# Editing a minibinder against a Cellvibrionales phosphatase

The starting design is a three-helix, 72-residue minibinder that lays its first helix across a TIGR01244 family phosphatase from Cellvibrionales. All structures and binding outcomes here are computed, not measured.

Target: MIYLFVREQELAMTTNPIMHLTEKVSVMGQVSPEQIAALKAEGFTTVMCNRPDHEDPGQPTMDELAGACEEYGLRFVRYPLTMMNFPGDDVAGMAEEFEPETGKVLAYCRTGTRSANLWILTLAGDARLTAFAAAERYGINTMSARQLG

Starting design: QSLSEEEREVILYLFLYDMFADYLRNRESISPKKRDQLEALFNQMWSLFEKGEANDDNFRDFVESYREILRQ

Predicted complex (target, then binder):
């Protein structure tokens, strides 16, 4: 039953927490421009957006997030994922973005789920197996990465 | 490059799951009338998945209806 499964995950995500998948890679739901200062202070140096503009009313745009990132010296990566393009056409390029030379990466979408599945798809072998476990510890649905990987 | 039917289904389900989880998270800020409309819409789309009838076209229609209800 989708309601029971989603309700359990909804309770775990009622406040939009940062889900730390590795020491360097974290995912979360929609980020607001006001959160960028705190992300910088926590050691994030890259913010990756995996959500197209205008999915929902009131959604901050990528331009607004890019502006906030520029203000605080964070790199902003635009890689929007839709039902038509998932996992996008440059997974190899995103693999590089998930491995910044310094600092940490925060990837976001509506709930963090697209971002986590993308990240898993950038990995191979034992690293991918470990990544499944990390995402599943947060209750993230990893079915798309399993099926496409 | 073309995805299998099974792979397409999983991607559409990813987006349905994503939208429904977000709806539940924000349910208390949505008017009762909109809640009724959105939940009916989700149930209709879920039924299409259960019947094996979900596809890109009817999912796109679902997404547009979802957005229209939110805009009201």
């Amino acid at each position: 039953m989708i309601y029971l499964f989603v309700r359990e995950q909804e309770l775990a995500m009622t406040t939009n927490p940062i889900m730390h998948l590795t020491e360097k890679v974290s995912v979360m739901g929609q980020v607001s421009p006001e959160q960028i200062a705190a992300l910088k202070a926590e050691g994030f140096t890259t913010v990756m957006c995996n959500r197209p503009d205008h999915e929902d009313p009131g959604q901050p745009t990528m331009d607004e997030l890019a502006g906030a990132c520029e203000e605080y010296g964070l790199r902003f990566v635009r890689y929007p994922l839709t039902m038509m393009n998932f996992p996008g056409d440059d997974v190899a390029g995103m693999a590089e973005e998930f491995e910044p030379e310094t600092g940490k990466v925060l990837a976001y979408c509506r709930t963090g789920t697209r971002s986590a599945n993308l990240w898993i798809l950038t990995l191979a072998g034992d690293a991918r197996l470990t990544a499944f476990a990390a995402a599943e510890r947060y209750g993230i649905n990893t079915m798309s990465a399993r099926q496409l990987g | 490059q073309s995805l299998s039917e099974e792979e397409r289904e999983v991607i559409l389900y990813l987006f349905l799951y994503d939208m429904f989880a977000d709806y539940l998270r924000n349910r208390e800020s949505i008017s009762p009338k909109k809640r009724d409309q959105l939940e009916a819409l989700f149930n209709q789309m879920w039924s299409l998945f259960e019947k094996g009838e979900a596809n890109d076209d009817n999912f796109r229609d679902f997404v547009e209806s979802y957005r229209e209800i939110l805009r009201q």

Along helix 1, binder V10, I11, L12, L14 and F15 cover a largely nonpolar patch that includes target M83, F86, M143 and L148. Further along, binder D18 forms salt bridges with target R110 and R114. Each variant is compared with the baseline, the best design so far.

## L3Y and S29R

Neither binder L3, in the opening loop, nor S29, in helix 1, touches the target consistently. The predicted effect of L3Y with S29R on binding is favorable, and both are carried forward.

Binder Y3 rests against target P87 and L148, while R29 finds no lasting partner. Binder A21 and R25 also gain contact with target M13 and T15, respectively. The ring plausibly extends the nonpolar interface, but neither edit is isolated.

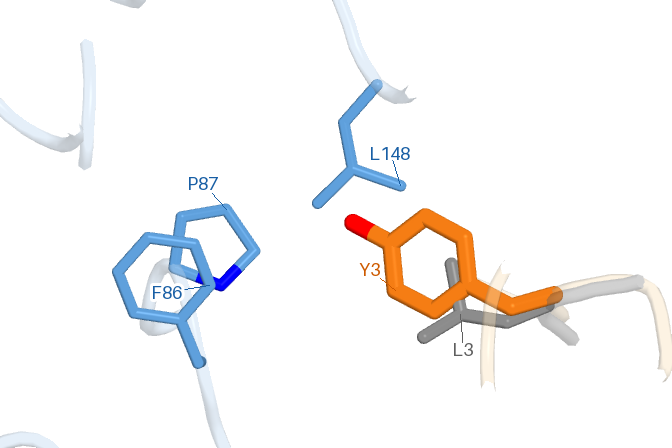
L3Y beside target F86, P87 and L148, with the old side chain gray, the new one orange and target residues blue. The close-ups each come from a single predicted structure, whose polar contacts are dashed; only those that persist from model to model count as bonds in the text.

## L14P

Binder L14, midway along helix 1, nestles among target F86, T113, R114 and S144. The short version for L14P: much worse predicted binding.

No reliable pose emerges. Proline lacks a backbone amide hydrogen and probably distorts the helix.

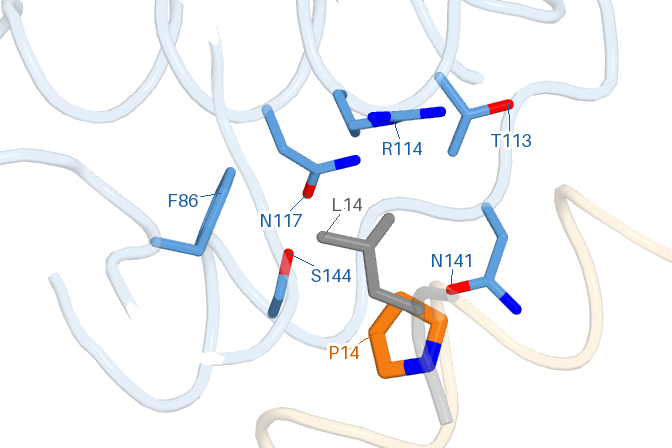
L14P laid onto the baseline pose, with target F86, T113, R114 and S144.

## L12D and D22E

In helix 1, binder L12 touches target M83, while binder D22 lies against target R110, near the like-charged target D56. It seems from the prediction that this variant binds far less strongly than the baseline.

Its placement is uncertain. A carboxylate beside methionine could be costly, though the longer glutamate may also contribute.

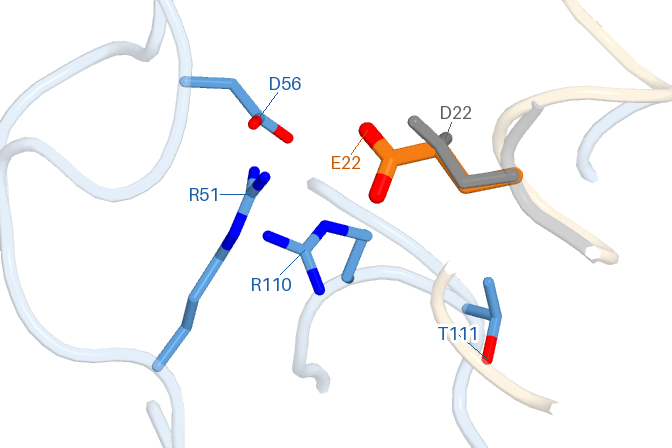
D22E laid onto the baseline pose, with target R51, D56, R110 and T111.

## R8E

Binder R8, in helix 1, hydrogen-bonds to the backbone of target M83. R8E is expected to make a much poorer binder than the baseline.

No convincing complex forms, perhaps because glutamate cannot replace arginine as a hydrogen-bond donor.

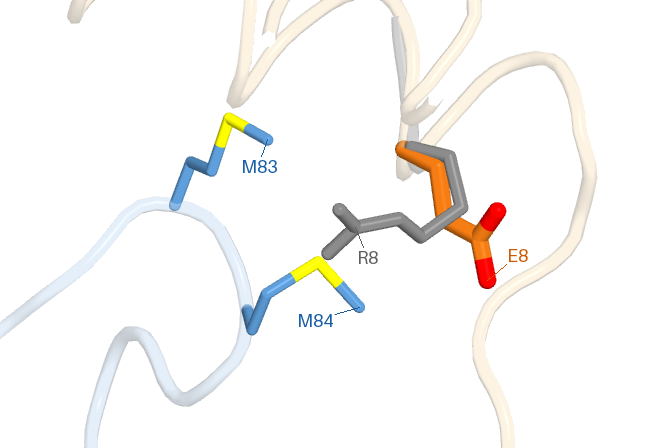
R8E laid onto the baseline pose, with target M83 and M84.

## L12V and A21L

On helix 1, binder L12 touches target M83, and binder A21 touches target M13. The modelled variant associates far less readily than the baseline.

There is no dependable pose to inspect. Valine is shorter than leucine and less suited to helices, while leucine adds bulk at position 21; this pair cannot separate those effects.

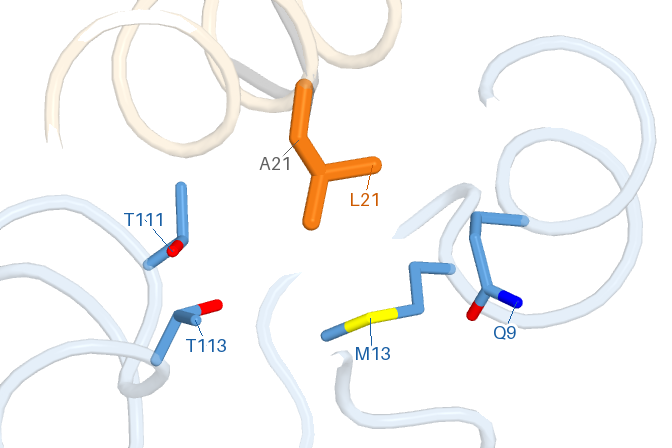
A21L with target Q9, M13, T111 and T113.

## Y3F

Binder Y3 leans from its loop onto target P87 and L148. With Y3F in place, predicted engagement is worse than the baseline's.

Phenylalanine keeps those partners, but binder A21 and R25 lose contacts with target M13, T15 and N16. The local contacts do not explain why the hydroxyl matters.

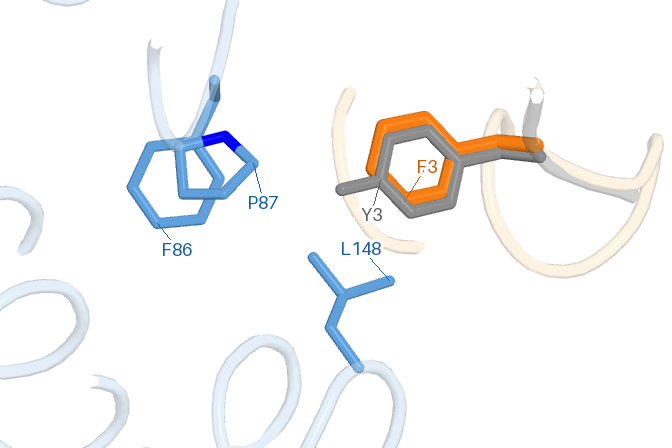
Y3F with target F86, P87 and L148.

## R67N

Binder R67, in helix 3, only grazes target H54 and E55. The computed effect of R67N is about neutral, and the baseline stays.

Asparagine makes no lasting contact, and binder R25 loses its packing against target N16. The arginine apparently contributes little.

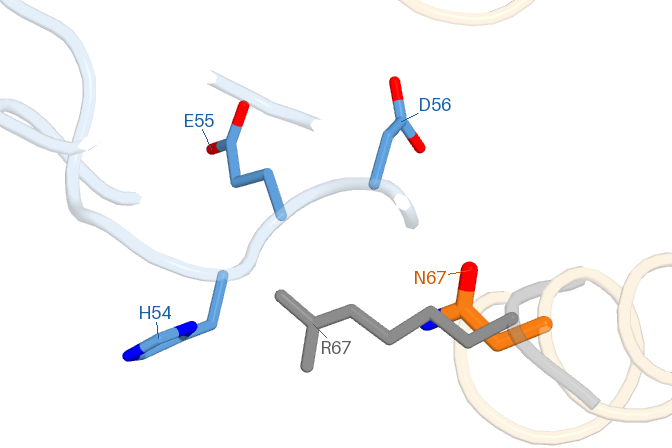
R67N with target H54, E55 and D56.

## V10Y

Binder V10, in helix 1, fits against target M143, S144 and Q147. In short, V10Y gives worse predicted binding.

Tyrosine retains only target M143, and binder A21 and R25 lose contacts too. The ring is probably too large for this site.

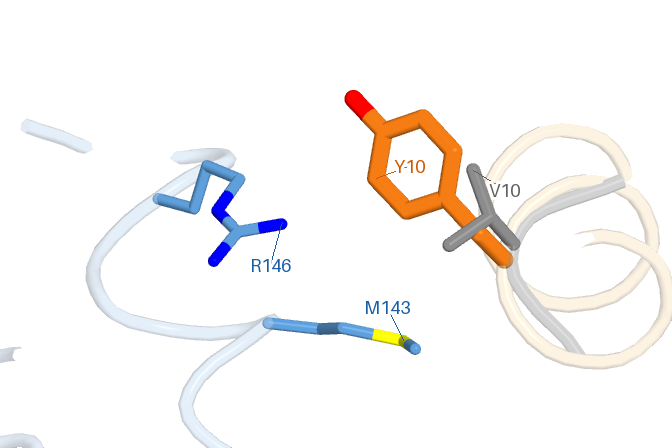
V10Y with target M143 and R146, the old binder laid onto the new pose.

## L16V

Binder L16, in helix 1, has no consistent target partner. The L16V variant appears, as modelled, to bind less strongly than the baseline.

Valine has no partner either, yet binder Y17 and D18 lose hydrogen bonds to the backbone of target G139 and T111. Its branching near the backbone may unsettle the helix.

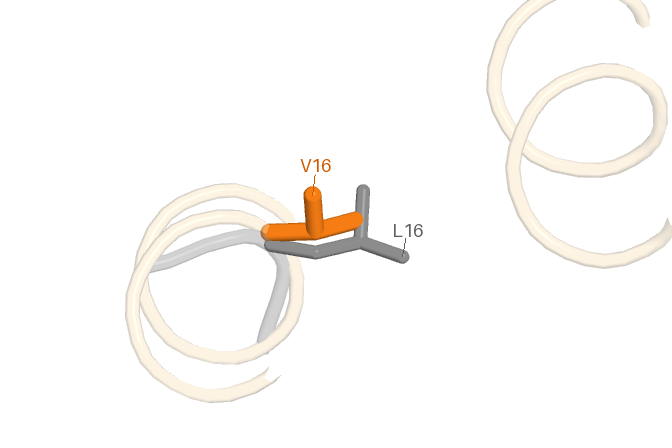
L16V, with no target residue close enough to draw.

## Y17L and E50L

Binder Y17, in helix 1, contacts target F5, Q9, T113 and N141 and hydrogen-bonds to the backbone of target G139. Binder E50, in helix 2, brushes target M1 and I2. Together, Y17L and E50L make a poorer predicted binder than the baseline.

Binder L17 keeps only target N141, and binder L50 has no stable contact. Losing tyrosine's ring and hydroxyl is a plausible cause, though not an isolated one.

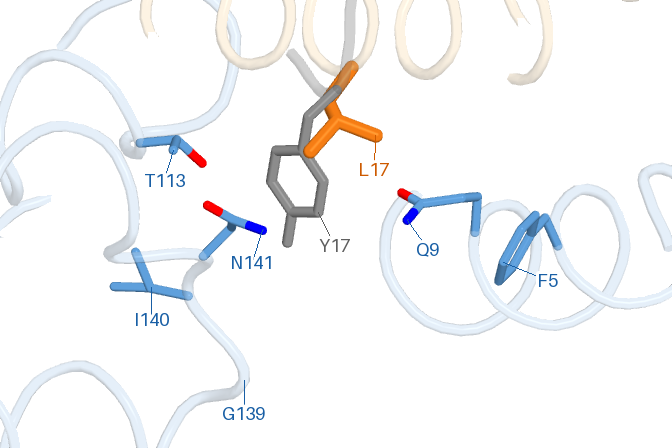
Y17L with target F5, Q9, T113, G139 and N141.

## F59L

Binder F59 reaches from helix 3 to target M83. The F59L variant is predicted to associate far less readily than the baseline.

It finds no trustworthy pose. The ring may both enclose the methionine and brace the binder's helices.

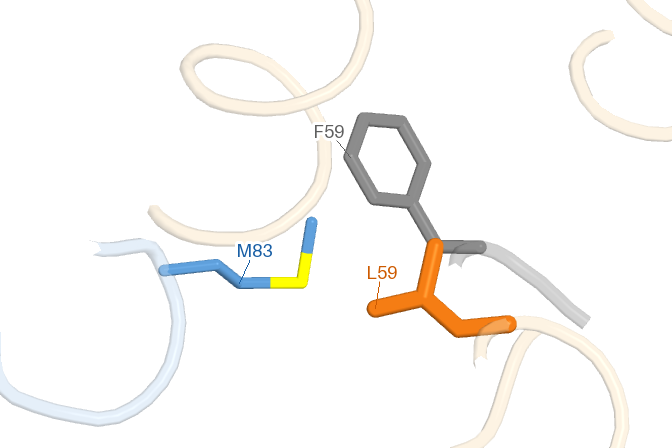
F59L with target M83.

## E7W

Binder E7, early in helix 1, lies against target L148. With E7W in place, modelled engagement is worse than the baseline's.

Tryptophan touches target Q147 and L148, but binder V10, I11 and L14 lose target M143, L148 and T113, respectively. Its bulk seems to disturb its neighbors' fit.

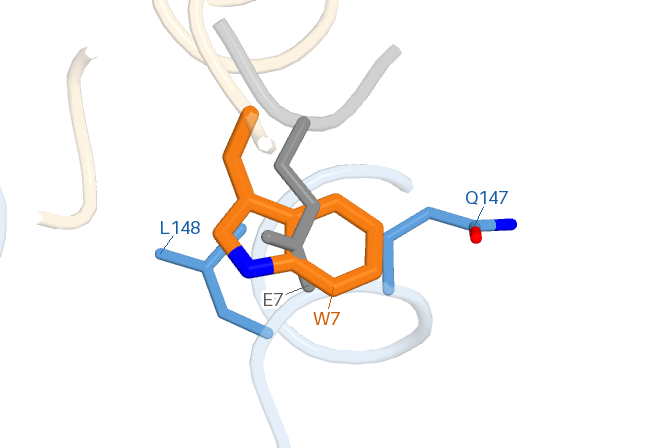
E7W with target Q147 and L148.

## L16V and L24I

In helix 1, binder L16 lacks a regular partner, and L24 skims target Q9, E10 and M13. The predicted effect of L16V with L24I is detrimental.

Neither new side chain holds a target contact, and binder D18 again loses its bond to the backbone of target T111. L16V alone could account for the decline.

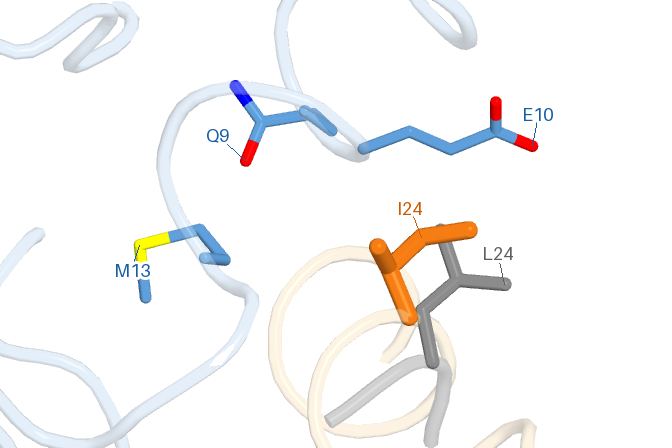
L24I with target Q9, E10 and M13.

## F15E

Binder F15, in helix 1, sits among target L81, T82, M83, F86 and R114. The short version for F15E: little change in predicted binding, and the baseline stays.

Glutamate makes no persistent contact, and the binder sits differently. The tie therefore does not show that the original site accepts a charge.

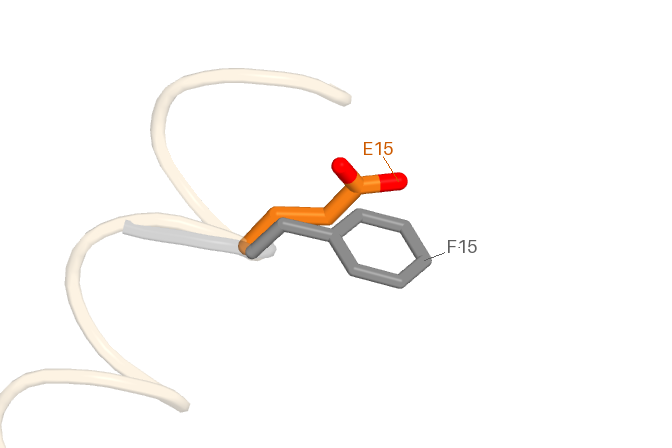
F15E, the old binder laid onto the new pose, with no target residue close enough to draw.

## L14E

Binder L14 fills the helix 1 site bordered by target F86, T113, R114 and S144. The prediction suggests that L14E binds far less strongly than the baseline.

No clear pose results. Glutamate suits helices, so burying its charge is the likelier problem. Like proline, it also removes leucine's nonpolar fit.

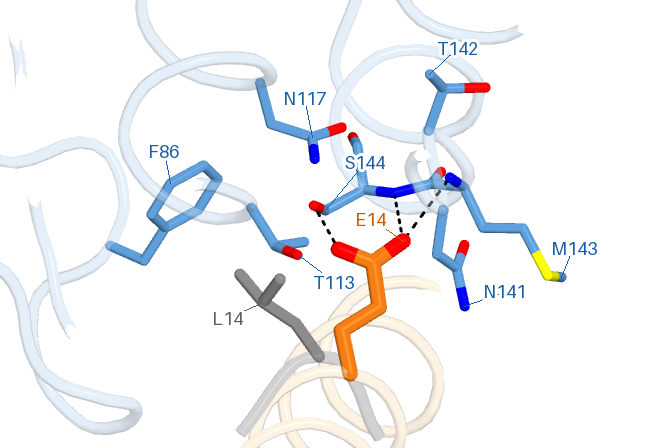
L14E with target F86, T113, N117 and S144.

## R25K

Binder R25, late in helix 1, touches target M13, T15 and N16, hydrogen-bonding to the last. R25K is expected to make a much poorer binder than the baseline.

The pose becomes unreliable although the charge is preserved, so arginine's reach or hydrogen-bond geometry may matter in this baseline.

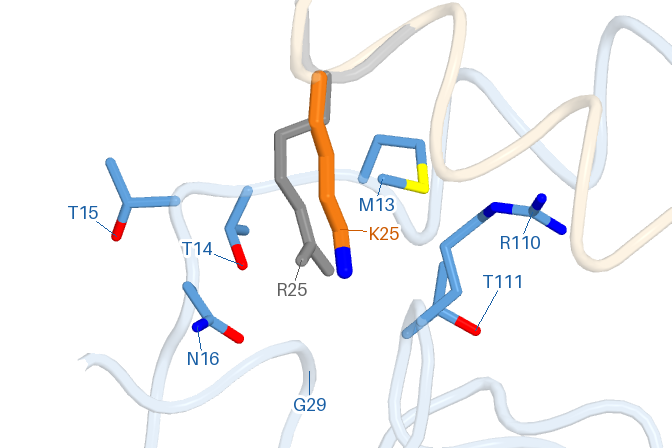
R25K laid onto the baseline pose, with target M13, T15 and N16.

## Y13F

Binder Y13, in helix 1, touches target M143. The modelled Y13F variant associates far more readily than the baseline, and the edit is carried forward.

Binder F13 contacts target F5 as well as M143, and binder L16 and F20 gain target I2. Binder A21 and R25 give up packing against target M13, T15 and N16, so those contacts are apparently replaceable. Removing the hydroxyl may let the target's nonpolar N-terminal segment settle closer.

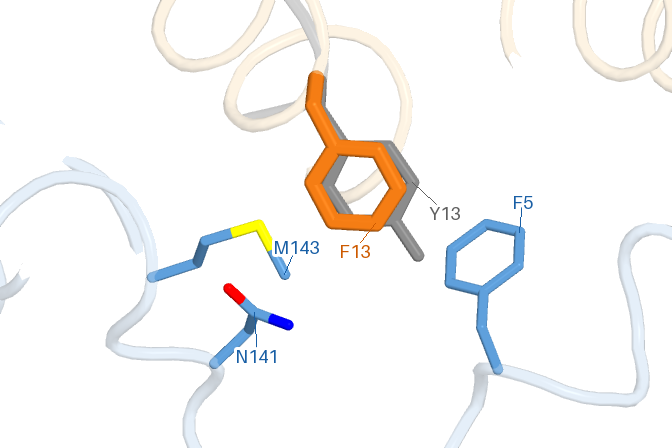
Y13F with target F5, N141 and M143.

## A21L

Binder A21, in helix 1, now only brushes target E10 and T111. With A21L in place, predicted engagement is better than the baseline's, and the edit is kept.

Leucine rests on target T111, which binder R25 releases, and binder F20 gains target F5. The larger side chain probably fills spare room. This casts suspicion on L12V in the earlier pair, although that variant also lacked Y13F.

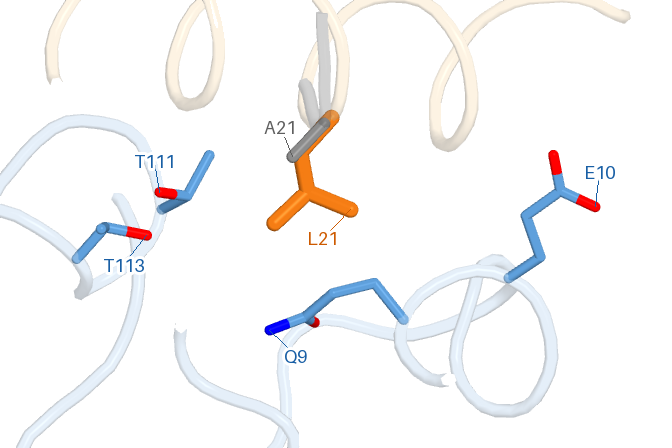
A21L with target Q9, E10, T111 and T113.

## The final design and what the target wants

The best design combines L3Y, Y13F, A21L and S29R, and its predicted binding is far better than the starting design's.

Final design: QSYSEEEREVILFLFLYDMFLDYLRNRERISPKKRDQLEALFNQMWSLFEKGEANDDNFRDFVESYREILRQ

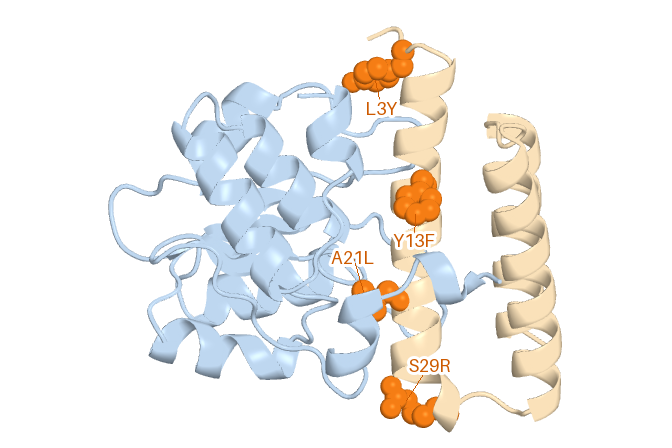
The final complex, with the target pale blue, the binder pale orange and side chains that differ from the start as orange spheres.

The predictions favor a largely nonpolar helix 1, with compact V10, leucine at 14, and I11 and L12 against target M83. Binder R8 hydrogen-bonds to that methionine's backbone, and binder F59 meets it from helix 3. Nearby, tyrosine is preferred to phenylalanine at binder position 3.

The target's N-terminal segment, notably I2 and F5, is met by binder F13, L16, Y17, F20 and W46, with phenylalanine preferred at 13. Binder L21 covers target T111. Binder D18 retains its salt bridges with target R110 and R114, although no variant tests them.

The predictions disfavor proline or glutamate at binder position 14, charge reversal at 8, large rings at 7 and 10, valine at 16 and leucine at 59. Lysine at 25 is also disfavored in the background tested, and paired edits suggest caution about replacing binder L12 or Y17.